Antibody design against a DUF2849 domain-containing protein

The target is a DUF2849 domain-containing protein from Nannocystaceae: MSLWMITGSSTDDGAPIYLQADGCWSRRVVDGEVLDDHERRDERLALARSGERQVCDPYPIEVLRGAGGEPRPRSLKQRIRAQGPTVPLVADRPRPGSRLEGPAARSA

The starting antibody Fv, numbered sequentially along each chain: VH: EVQLVQSGAEVKKPGESLKISCKGSGYTFTSSMIGWVRQMPGKGLEWMGFIFPSSGFTNYAPSFQGQVTISADKSISTAYLQWSSLKASDTAMYYCARKNKEAVDQTLASWGQGTLVTVSS VL: DIQMTQSPSSLSASVGDRVTITCRASQSVNNYLAWYQQKPGKAPKLLIYAASSLQSGVPSRFSGSGSGTDFTLTISSLQPEDFATYYCQQAYYAPGTFGQGTKVEIK

Structure prediction before any mutation:
């Protein structure tokens, strides 16, 4: 079953934003409403495309659930977009093998 | 087998109220947006607005905001278009239509047969 | 509101002709463009959605193309049942807006 989320660009600064269940927008994809029903997706998209709002060019993206249940964009393009332009934790990502990873946790 | 059946033609006088209906069958009524489209005599199609029946979320084109009311009764699978005080300029054909489920946009796939509303003194 | 302009307003054609109708949006609507056919006294019928996707049950002689602001509906070989008025609709922004229509008449 495909899962969806509504995204767009902030009218303030063009940054990626994600529609939350309460109708507000968040800059974090993990806060976005995950939509598993085409009818709900269409309604949320119509809401995002109607009236005055904080968003420019809203559109749906497909998402997956990560191991912890967090939503993640399916496409690489959208995953990179969600990380943002601020100094990411990239220095933390390319760390050499972590000493905190026990042998039982590694499956390569 | 999706069908939208609209109420019959109406002949009204200016100032009267009117509520026309659009009953859906052959699908889960709350599963799709219902749009309303006006066609004035000899003219093209005009988007009026829509409703999502499950939540009641509605939207109106600017020229129709405050001029009509769109509503739905999901217990009887019916959408409504309503005027509190008709004008002669409301004379037109009114269509309801169901959103195309194959699209992520506001495309209208299944259309009712139309309700002709004539307003004359 | 997004304004949709169709060309031509009307045209005359013979059975078998290739017919082309254009639609221009006042700003980009990406590929969220639909085409409808309407015969007198009848409700509109969806032909094309998403600029080029053929609706189920529509003959393959109908095709759509374009993106952004410029779109085209093509009827590759006009049939007697194709004489009608055709409308484009941008289906992206609220309110969805229709072109003024193009009447295709028998020559």
């Amino acid at each position: 079953m495909s899962l969806w989320m509504i995204t767009g660009s902030s009218t303030d600064d063009g940054a990626p934003i994600y529609l939350q269940a309460d109708g507000c927008w968040s800059r974090r994809v993990v806060d976005g409403e995950v939509l598993d029903d085409h009818e709900r997706r269409d309604e949320r998209l119509a809401l995002a495309r109607s009236g005055e709002r904080q968003v420019c060019d809203p559109y749906p993206i497909e998402v997956l659930r990560g191991a912890g249940g967090e939503p993640r964009p399916r496409s690489l393009k959208q995953r990179i977009r969600a990380q943002g332009p601020t100094v990411p934790l990239v220095a933390d990502r390319p760390r050499p093998g972590s000493r905190l990873e026990g042998p039982a946790a590694r499956s390569a | 087998e999706v069908q939208l059946v609209q109420s019959g033609a109406e002949v009204k006088k200016p100032g009267e109220s009117l509520k026309i209906s659009c009953k859906g069958s052959g699908y889960t009524f709350t599963s799709s947006m219902i749009g309303w489209v006006r066609q004035m005599p000899g003219k093209g199609l005009e988007w009026m607005g829509f409703i999502f029946p499950s939540s009641g979320f509605t939207n109106y084109a600017p020229s129709f905001q405050g001029q009509v009311t769109i509503s739905a009764d999901k217990s009887i699978s019916t959408a409504y278009l309503q005027w509190s005080s008709l004008k002669a300029s409301d004379t037109a054909m009114y269509y309801c239509a169901r959103k195309n489920k194959e699209a992520v946009d506001q495309t209208l796939a299944s259309w009712g047969q139309g309700t002709l509303v004539t307003v004359s003194s | 509101d997004i304004q949709m302009t169709q060309s031509p307003s009307s045209l005359s054609a013979s059975v078998g002709d290739r017919v082309t109708i254009t639609c221009r949006a006042s700003q980009s609507v990406n590929n969220y463009l639909a085409w409808y056919q309407q015969k007198p006294g009848k409700a509109p019928k969806l032909l094309i959605y998403a600029a080029s996707s053929l609706q189920s049950g529509v003959p393959s002689r109908f095709s759509g193309s374009g993106s952004g602001t410029d779109f085209t509906l093509t009827i590759s070989s006009l049939q007697p049942e194709d004489f009608a008025t055709y409308y484009c609709q941008q289906a992206y922004y609220a309110p969805g807006t229709f072109g003024q229509g193009t009447k295709v008449e028998i020559k």

All structures and effects on binding described here come from computer prediction, not from laboratory measurement.

Q: Compared with the starting design, the first incumbent, does replacing heavy Phe52 with His improve predicted binding?

A: No, predicted binding declines. In CDR-H2, Phe52 lies against Asp42, Glu43 and Ala46 on a target helix. The His design cannot be placed reliably, so its contacts are unknown, but a smaller, more polar ring may cover this surface less well.

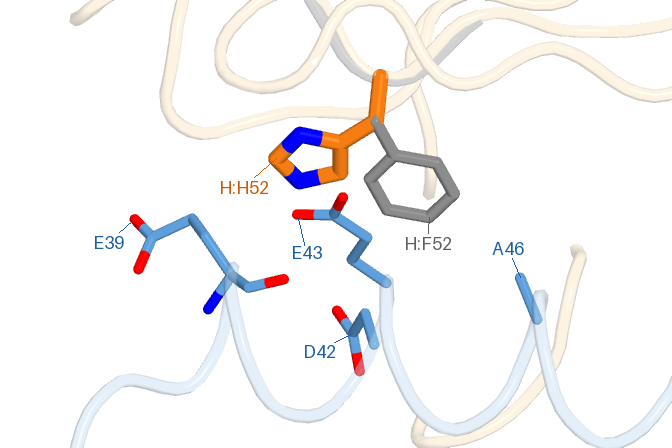
Heavy Phe52 to His, laid onto the earlier pose near target Glu39, Asp42, Glu43 and Ala46, with the old side chain gray, the new one orange and target residues blue. These views use one predicted model apiece and draw its polar contacts as dashes; the description keeps to bonds found in a majority of the models.

Q: If the heavy Ser31 to Tyr design were built, would it be expected to beat the incumbent?

A: Probably not; they are predicted to be about even. Ser31, in CDR-H1, rests against target Glu39. The model gives no dependable placement with Tyr, so contacts cannot explain the tie. Ser stays.

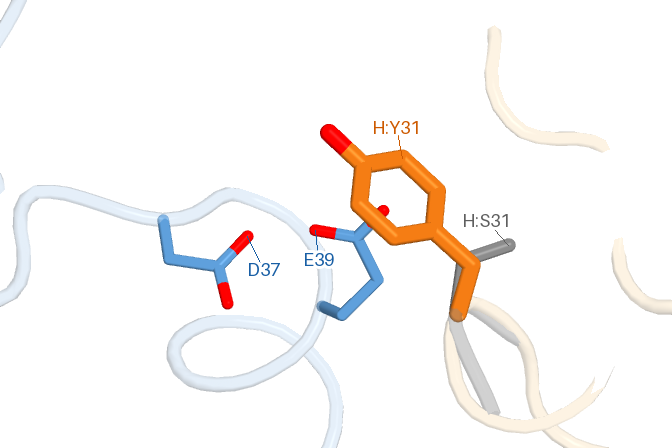
Heavy Ser31 to Tyr, laid onto the earlier pose near target Asp37 and Glu39.

Q: With heavy Ser31 to Asn, is the antibody predicted to hold the target as well as before?

A: Yes, about as well. Asn only grazes target Glu39, where Ser sat more snugly. Elsewhere, light Tyr32 comes against target Arg49 while heavy Phe50 leaves target Ala46. With both Tyr and Asn making little difference, position 31 seems to contribute little, and the incumbent stands.

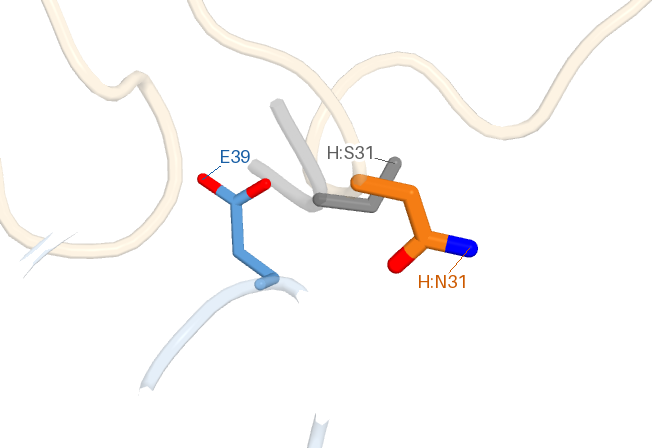
Heavy Ser31 to Asn, with target Glu39.

Q: What is the expected effect of heavy Val104 to Glu on binding?

A: It is expected to enhance binding. Val104, in CDR-H3, only brushes target Arg41, Asp42, Leu45, Arg49 and Pro60. The antibody settles into a new position, with Glu forming a salt bridge to Arg41 and a hydrogen bond from its backbone to Arg49. The longer side chain probably engages a site that Val hardly uses. This design becomes the incumbent.

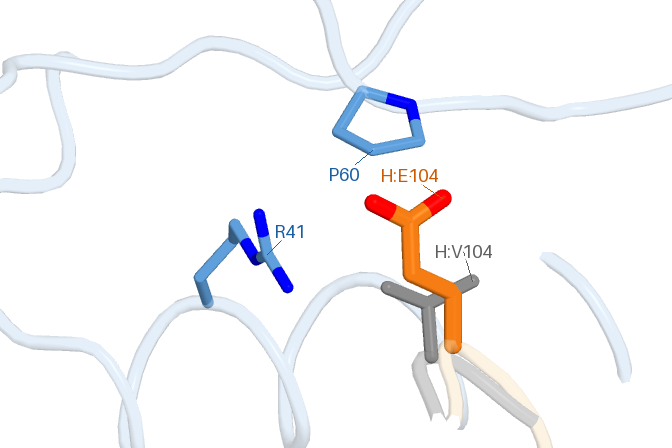
Heavy Val104 to Glu near target Arg41 and Pro60, with the old binder laid onto the new pose.

Q: Against the incumbent, does heavy Lys99 to Arg improve predicted binding?

A: No, predicted binding drops. Lys99, in CDR-H3, lies against target Asp42 and forms a salt bridge with it. Arg keeps the positive charge, yet the model cannot settle on a complex. Its broad guanidinium group may fit poorly where the compact amine of Lys fits well.

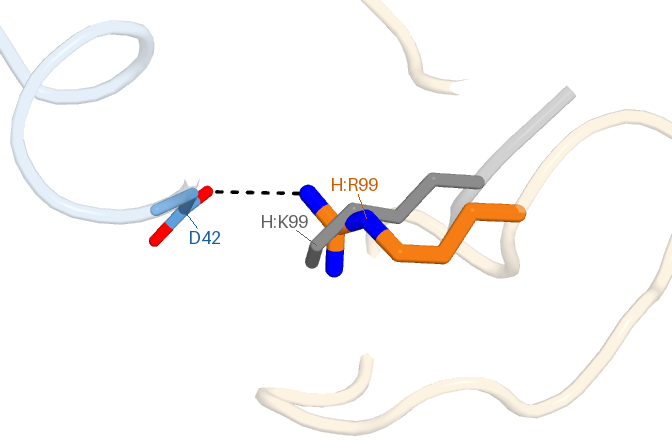
Heavy Lys99 to Arg, with target Asp42.

Q: Would a design carrying light Tyr92 to Glu be expected to outdo the incumbent?

A: Probably not; it is predicted to fall far short. Tyr92, in CDR-L3, lies against target Arg49 and hydrogen-bonds to the backbone of target Pro58. No trustworthy arrangement emerges with Glu. An acid might seem a natural partner for Arg49, but it gives up the aromatic surface and may be repelled by nearby target Asp57.

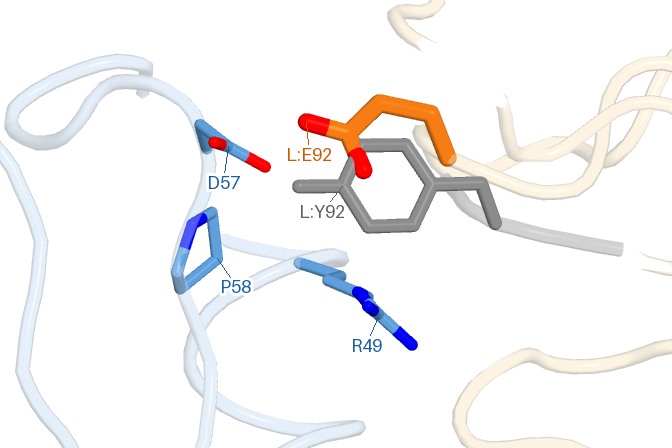
Light Tyr92 to Glu, with target Arg49, Asp57 and Pro58.

Q: With heavy Lys99 to Glu, heavy Glu104 to Phe and light Asn30 to Ser together, is the predicted hold as good as before?

A: No, it is predicted to be much weaker, and the new contacts are uncertain. The replacements remove the side chains that form salt bridges with target Asp42 and Arg41, and alter a CDR-L1 residue that skims target Asp57. Putting Glu99 opposite the acidic Asp42 is a plausible cause, though this design cannot separate the three effects.

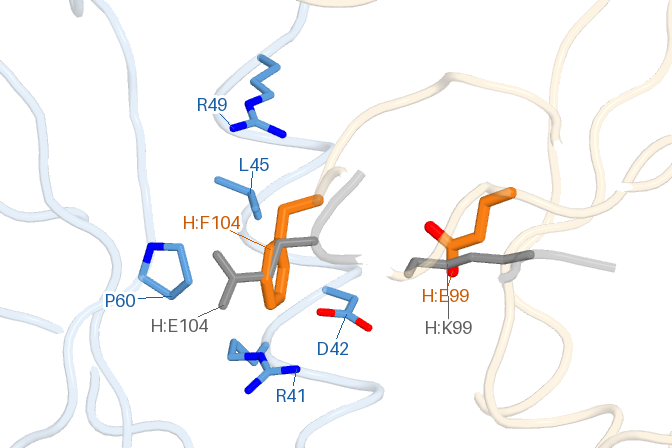
Heavy Glu104 to Phe and heavy Lys99 to Glu, with target Arg41, Asp42, Leu45, Arg49 and Pro60.

Q: What effect on binding is expected from combining heavy Asn59 to Tyr, heavy Glu104 to Phe and light Tyr93 to Lys?

A: They are expected to enhance it greatly. Phe104 trades the salt bridge for close contact with target Trp4, Arg41 and Pro60, keeping the backbone hydrogen bond to Arg49. An aromatic ring suits the flat faces of Trp and Pro and the long side chain of Arg. In CDR-L3, Lys93 lies against target Arg49, where Tyr only grazed Arg49 and Asp57. In CDR-H2, Tyr59 remains as marginal to target Ser50 as Asn was.

The antibody also moves. Heavy Ser54 gains a backbone hydrogen bond to target Glu39, and light Asn30 and Tyr32 gain hydrogen bonds to target Asp57 and Arg49, respectively. Light Ala94 loses its backbone bond with target Arg49 and its contact with Ser50. No single replacement can take the credit, and all three pass into the new incumbent.

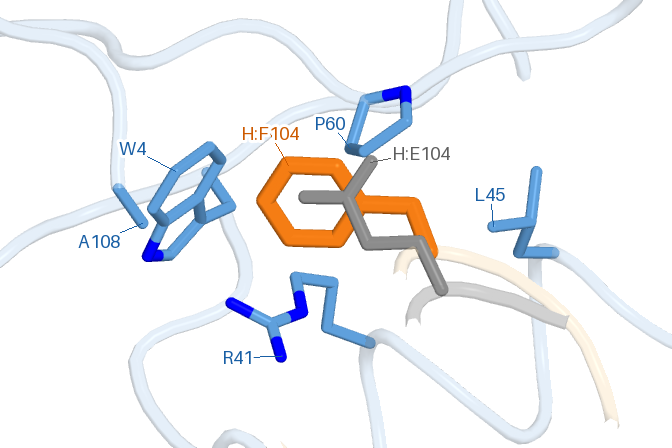
Heavy Glu104 to Phe, with target Trp4, Arg41, Leu45, Pro60 and Ala108.

Q: Relative to the incumbent, does light Tyr92 to His improve predicted binding?

A: No, predicted binding declines. His lies against target Asp57 instead of Arg49, and the antibody is repositioned. Heavy Phe57, heavy Tyr59 and light Ala94 gain contacts with target Ala46, Ser50 and Arg49, respectively, but heavy Ser54 loses its bond to target Glu39 and light Lys93 leaves Arg49. The Tyr ring may help maintain the more favorable arrangement.

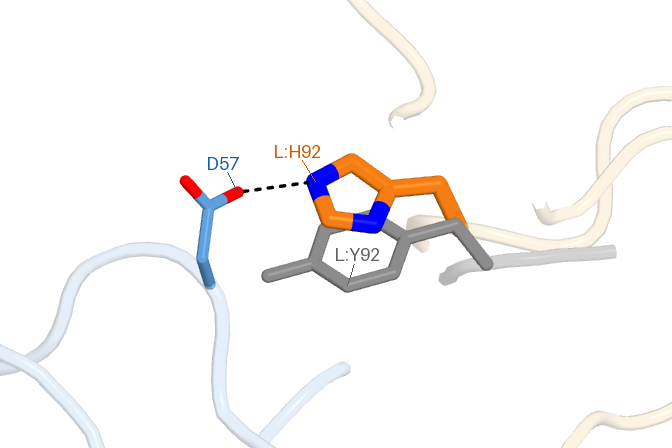
Light Tyr92 to His near target Asp57, with the old binder laid onto the new pose.

Q: If built, would the heavy Phe57 to Leu design be expected to beat the incumbent?

A: Probably not; the prediction puts them about level. Phe57, in CDR-H2, rests on target Glu43, and Leu reaches both Glu43 and Leu47. Heavy Tyr59 adds a hydrogen bond to target Ser50, and light Tyr92 meets and hydrogen-bonds to target Glu52, without a net gain. A nonpolar side chain seems sufficient here, aromatic or not. Phe is retained.

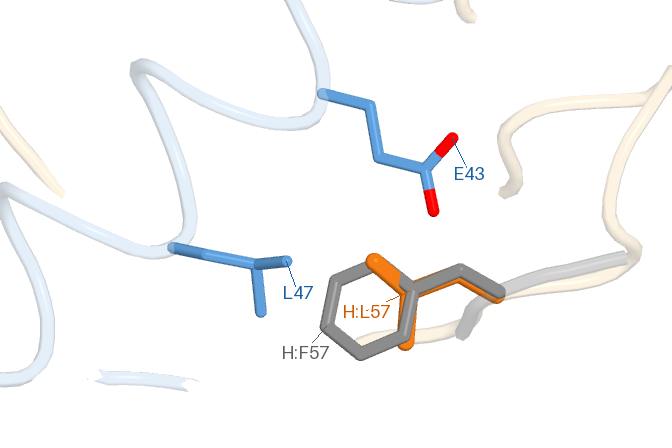
Heavy Phe57 to Leu, with target Glu43 and Leu47.

Q: Is the target predicted to be held as well after heavy Ser32 to Arg, heavy Ser54 to Tyr and heavy Gln106 to Ile?

A: No, the predicted hold is far weaker. In the incumbent, Ser32 in CDR-H1 skims target Glu39, Ser54 in CDR-H2 bonds to it through the backbone, and Gln106 in CDR-H3 brushes target Ala46. The new design has no reliable placement. Two large side chains may crowd the area around Glu39, but the blame cannot be assigned.

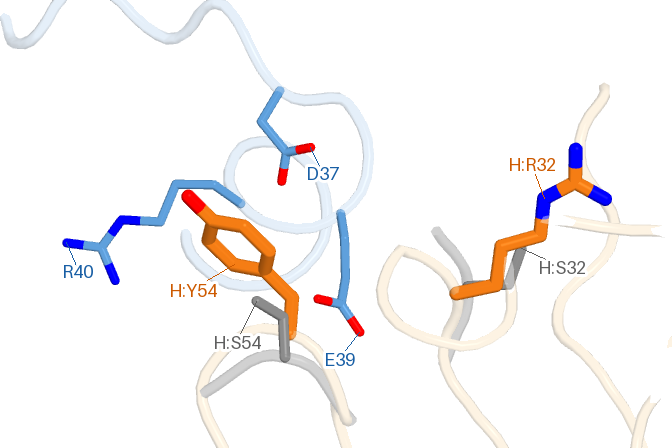
Heavy Ser54 to Tyr and heavy Ser32 to Arg, laid onto the earlier pose near target Asp37, Glu39 and Arg40.

Q: How is heavy Thr30 to Lys expected to affect binding?

A: It is expected to enhance binding. Thr30, in CDR-H1, just reaches target Glu39, whereas Lys makes no lasting contact with the target. Heavy Ser54 does gain a further hydrogen bond to Glu39. The benefit may be indirect, through loop positioning or a general attraction to this acidic stretch, but the contacts leave the cause open. Lys30 is carried into the new incumbent.

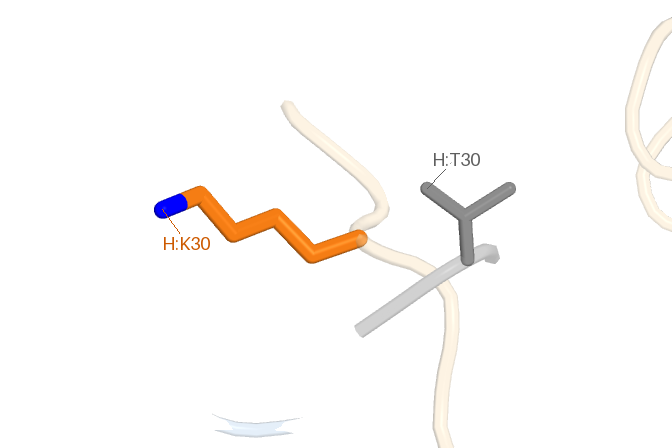
Heavy Thr30 to Lys, with the old binder laid onto the new pose and no target residue near enough to draw.

Q: Compared with the incumbent, do heavy Ser31 to Asp, heavy Phe52 to Tyr and light Tyr92 to His together improve predicted binding?

A: No, predicted binding falls sharply. Asp31 grazes target Glu39 as Ser did, but brings a like charge. Tyr52 keeps the contacts of Phe and adds a hydrogen bond to the backbone of target Asp42. His92 lies against target Asp57 and meets Arg49 through a backbone hydrogen bond.

As the antibody moves, heavy Phe57 and Gln106 reach target Ala46 and heavy Tyr59 reaches target Ser50. However, heavy Ser54 loses its bonds to target Glu39, and light Lys93 leaves target Arg49. These losses echo those with His92 alone, which probably accounts for part of the decline.

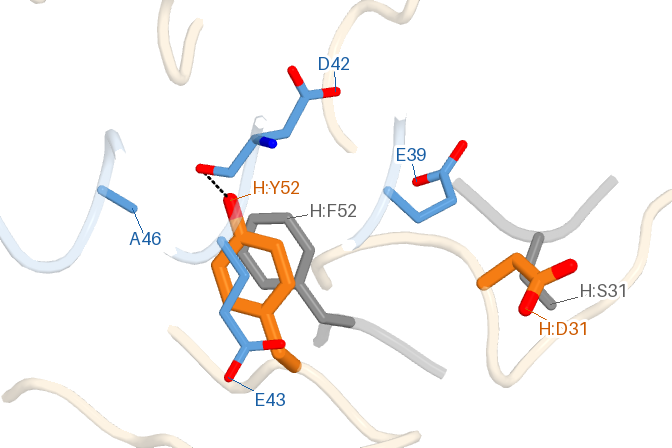
Heavy Phe52 to Tyr and heavy Ser31 to Asp, with target Glu39, Asp42, Glu43 and Ala46.

Q: Would a design with heavy Phe104 to Gln, light Asn31 to Phe and light Tyr92 to Lys be expected to surpass the incumbent?

A: Probably not; it is predicted to trail far behind. In the incumbent, Phe104 nestles among target Trp4, Arg41, Pro60, Arg106 and Ser107. Light Asn31, in CDR-L1, lies along target Ala104 and Ala105 and hydrogen-bonds to the Ala105 backbone, while Tyr92 rests on target Arg49. The new complex is unresolved. Losing two interface rings and a polar amide could each be costly, but their shares are unknown.

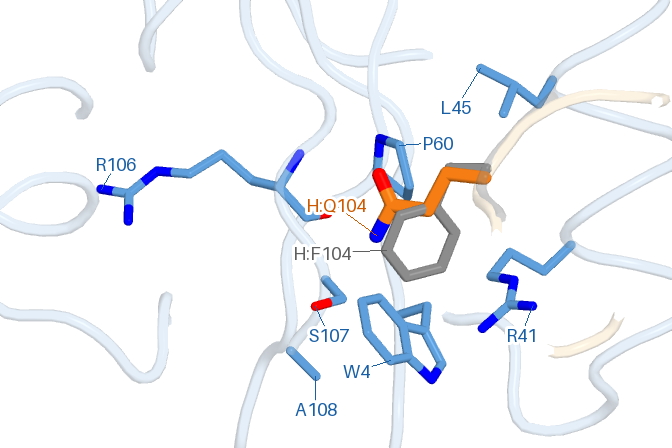
Heavy Phe104 to Gln, laid onto the earlier pose near target Trp4, Arg41, Pro60, Arg106 and Ser107.

Q: Does the light Tyr92 to Trp design hold the target as well as before in the model?

A: No, it is predicted to hold less well. Trp keeps the contact with target Arg49 and adds one with Asp57, so the contacts do not explain the decline. Since Glu, His and Trp each fare worse than Tyr, this site seems to prefer the particular size and shape of Tyr.

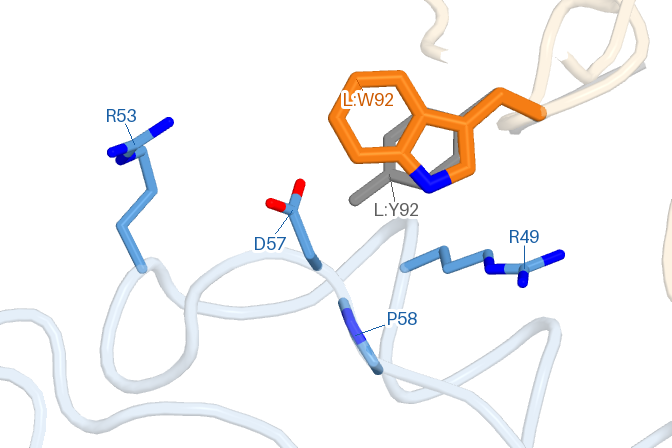
Light Tyr92 to Trp, with target Arg49, Arg53, Asp57 and Pro58.

Q: What is light Asn30 to Arg expected to do to binding?

A: It is expected to diminish binding. Asn30 hydrogen-bonds to Asp57 in a target loop, and Arg lies against the same residue and forms a salt bridge. That looks favorable, so the contacts offer no clear reason. Immobilizing a long side chain and stripping water from its charge may cost more than the bridge returns.

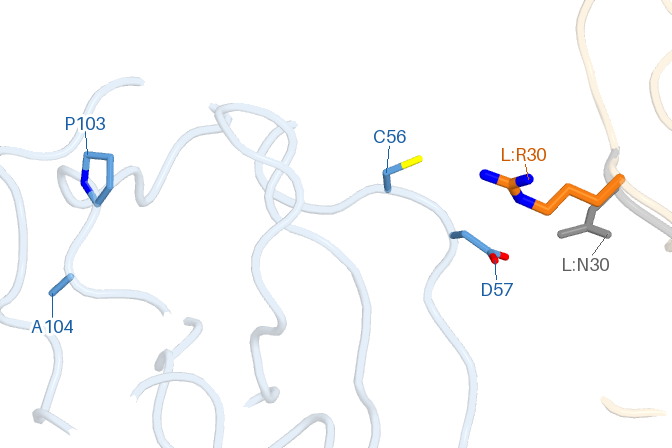
Light Asn30 to Arg, with target Cys56, Asp57, Pro103 and Ala104.

Q: Against the incumbent, is predicted binding improved by heavy Phe52 to Tyr, heavy Ser55 to His and light Tyr32 to Phe?

A: No, predicted binding declines steeply. In the incumbent, Phe52 covers target Asp42, Glu43 and Ala46, and Ser55, also in CDR-H2, hydrogen-bonds to Glu43. Light Tyr32, in CDR-L1, lies against target Arg49 and Ala105 and hydrogen-bonds to Arg49. The new design cannot be positioned with confidence. Losing the hydroxyls of Ser55 and Tyr32 may matter, though no replacement is isolated here.

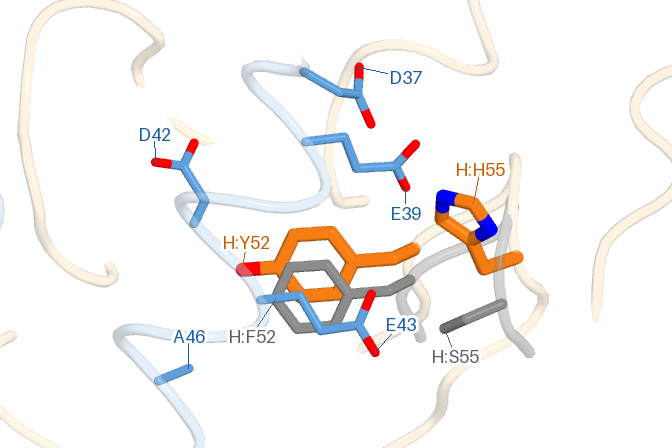
Heavy Phe52 to Tyr and heavy Ser55 to His, laid onto the earlier pose near target Glu39, Asp42, Glu43 and Ala46.

Q: If the heavy Ser55 to Arg design were built, would it be expected to beat the incumbent?

A: Probably not; it is predicted to fall short. Ser55 hydrogen-bonds to target Glu43, but Arg does not pair with that acid. The antibody shifts and Arg ends up against target Arg40, with two positive charges close together. The lost bond and this repulsion probably both contribute.

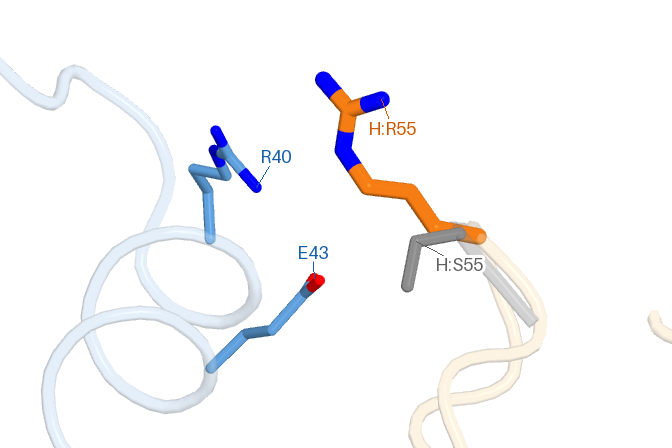
Heavy Ser55 to Arg, with target Arg40 and Glu43.

The best design overall carries heavy Thr30 to Lys, heavy Asn59 to Tyr, heavy Val104 to Phe and light Tyr93 to Lys. It is predicted to bind far better than the starting design, and its interface is modelled with confidence.

Its sequences are: VH: EVQLVQSGAEVKKPGESLKISCKGSGYTFKSSMIGWVRQMPGKGLEWMGFIFPSSGFTYYAPSFQGQVTISADKSISTAYLQWSSLKASDTAMYYCARKNKEAFDQTLASWGQGTLVTVSS VL: DIQMTQSPSSLSASVGDRVTITCRASQSVNNYLAWYQQKPGKAPKLLIYAASSLQSGVPSRFSGSGSGTDFTLTISSLQPEDFATYYCQQAYKAPGTFGQGTKVEIK

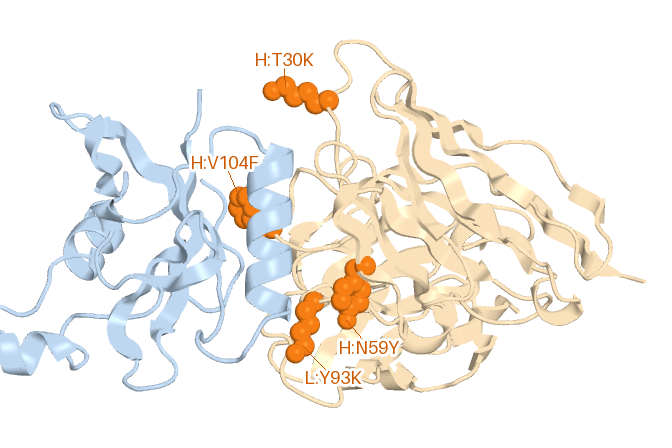
The whole final complex, with the target pale blue, the binder pale orange and side chains that differ from the start as orange spheres.

Along the target helix, the predictions favor Phe at heavy 52 over Asp42, Glu43 and Ala46, and a nonpolar Phe or Leu at heavy 57 beside Glu43 and Leu47. Small Ser residues at heavy 54 and 55 supply hydrogen bonds to target Glu39 and Glu43. Lys at heavy 99 pairs with target Asp42 despite the nearby Arg41, and Lys at heavy 30 helps without steady contact.

At heavy 104 they favor a side chain that reaches further than Val. Glu helps on its own, while the best design sets Phe among target Trp4, Arg41, Pro60, Arg106 and Ser107. In the light chain, Tyr32, Tyr92 and Lys93 surround target Arg49, and Asn30 and Asn31 hydrogen-bond to target Asp57 and the Ala105 backbone.

The predictions argue against His at heavy 52, Arg at heavy 55, heavy 99 or light 30, and any tested substitute for light Tyr92. On this target they favor side chains that fit closely, and a complementary charge or an extra contact alone does not ensure better predicted binding.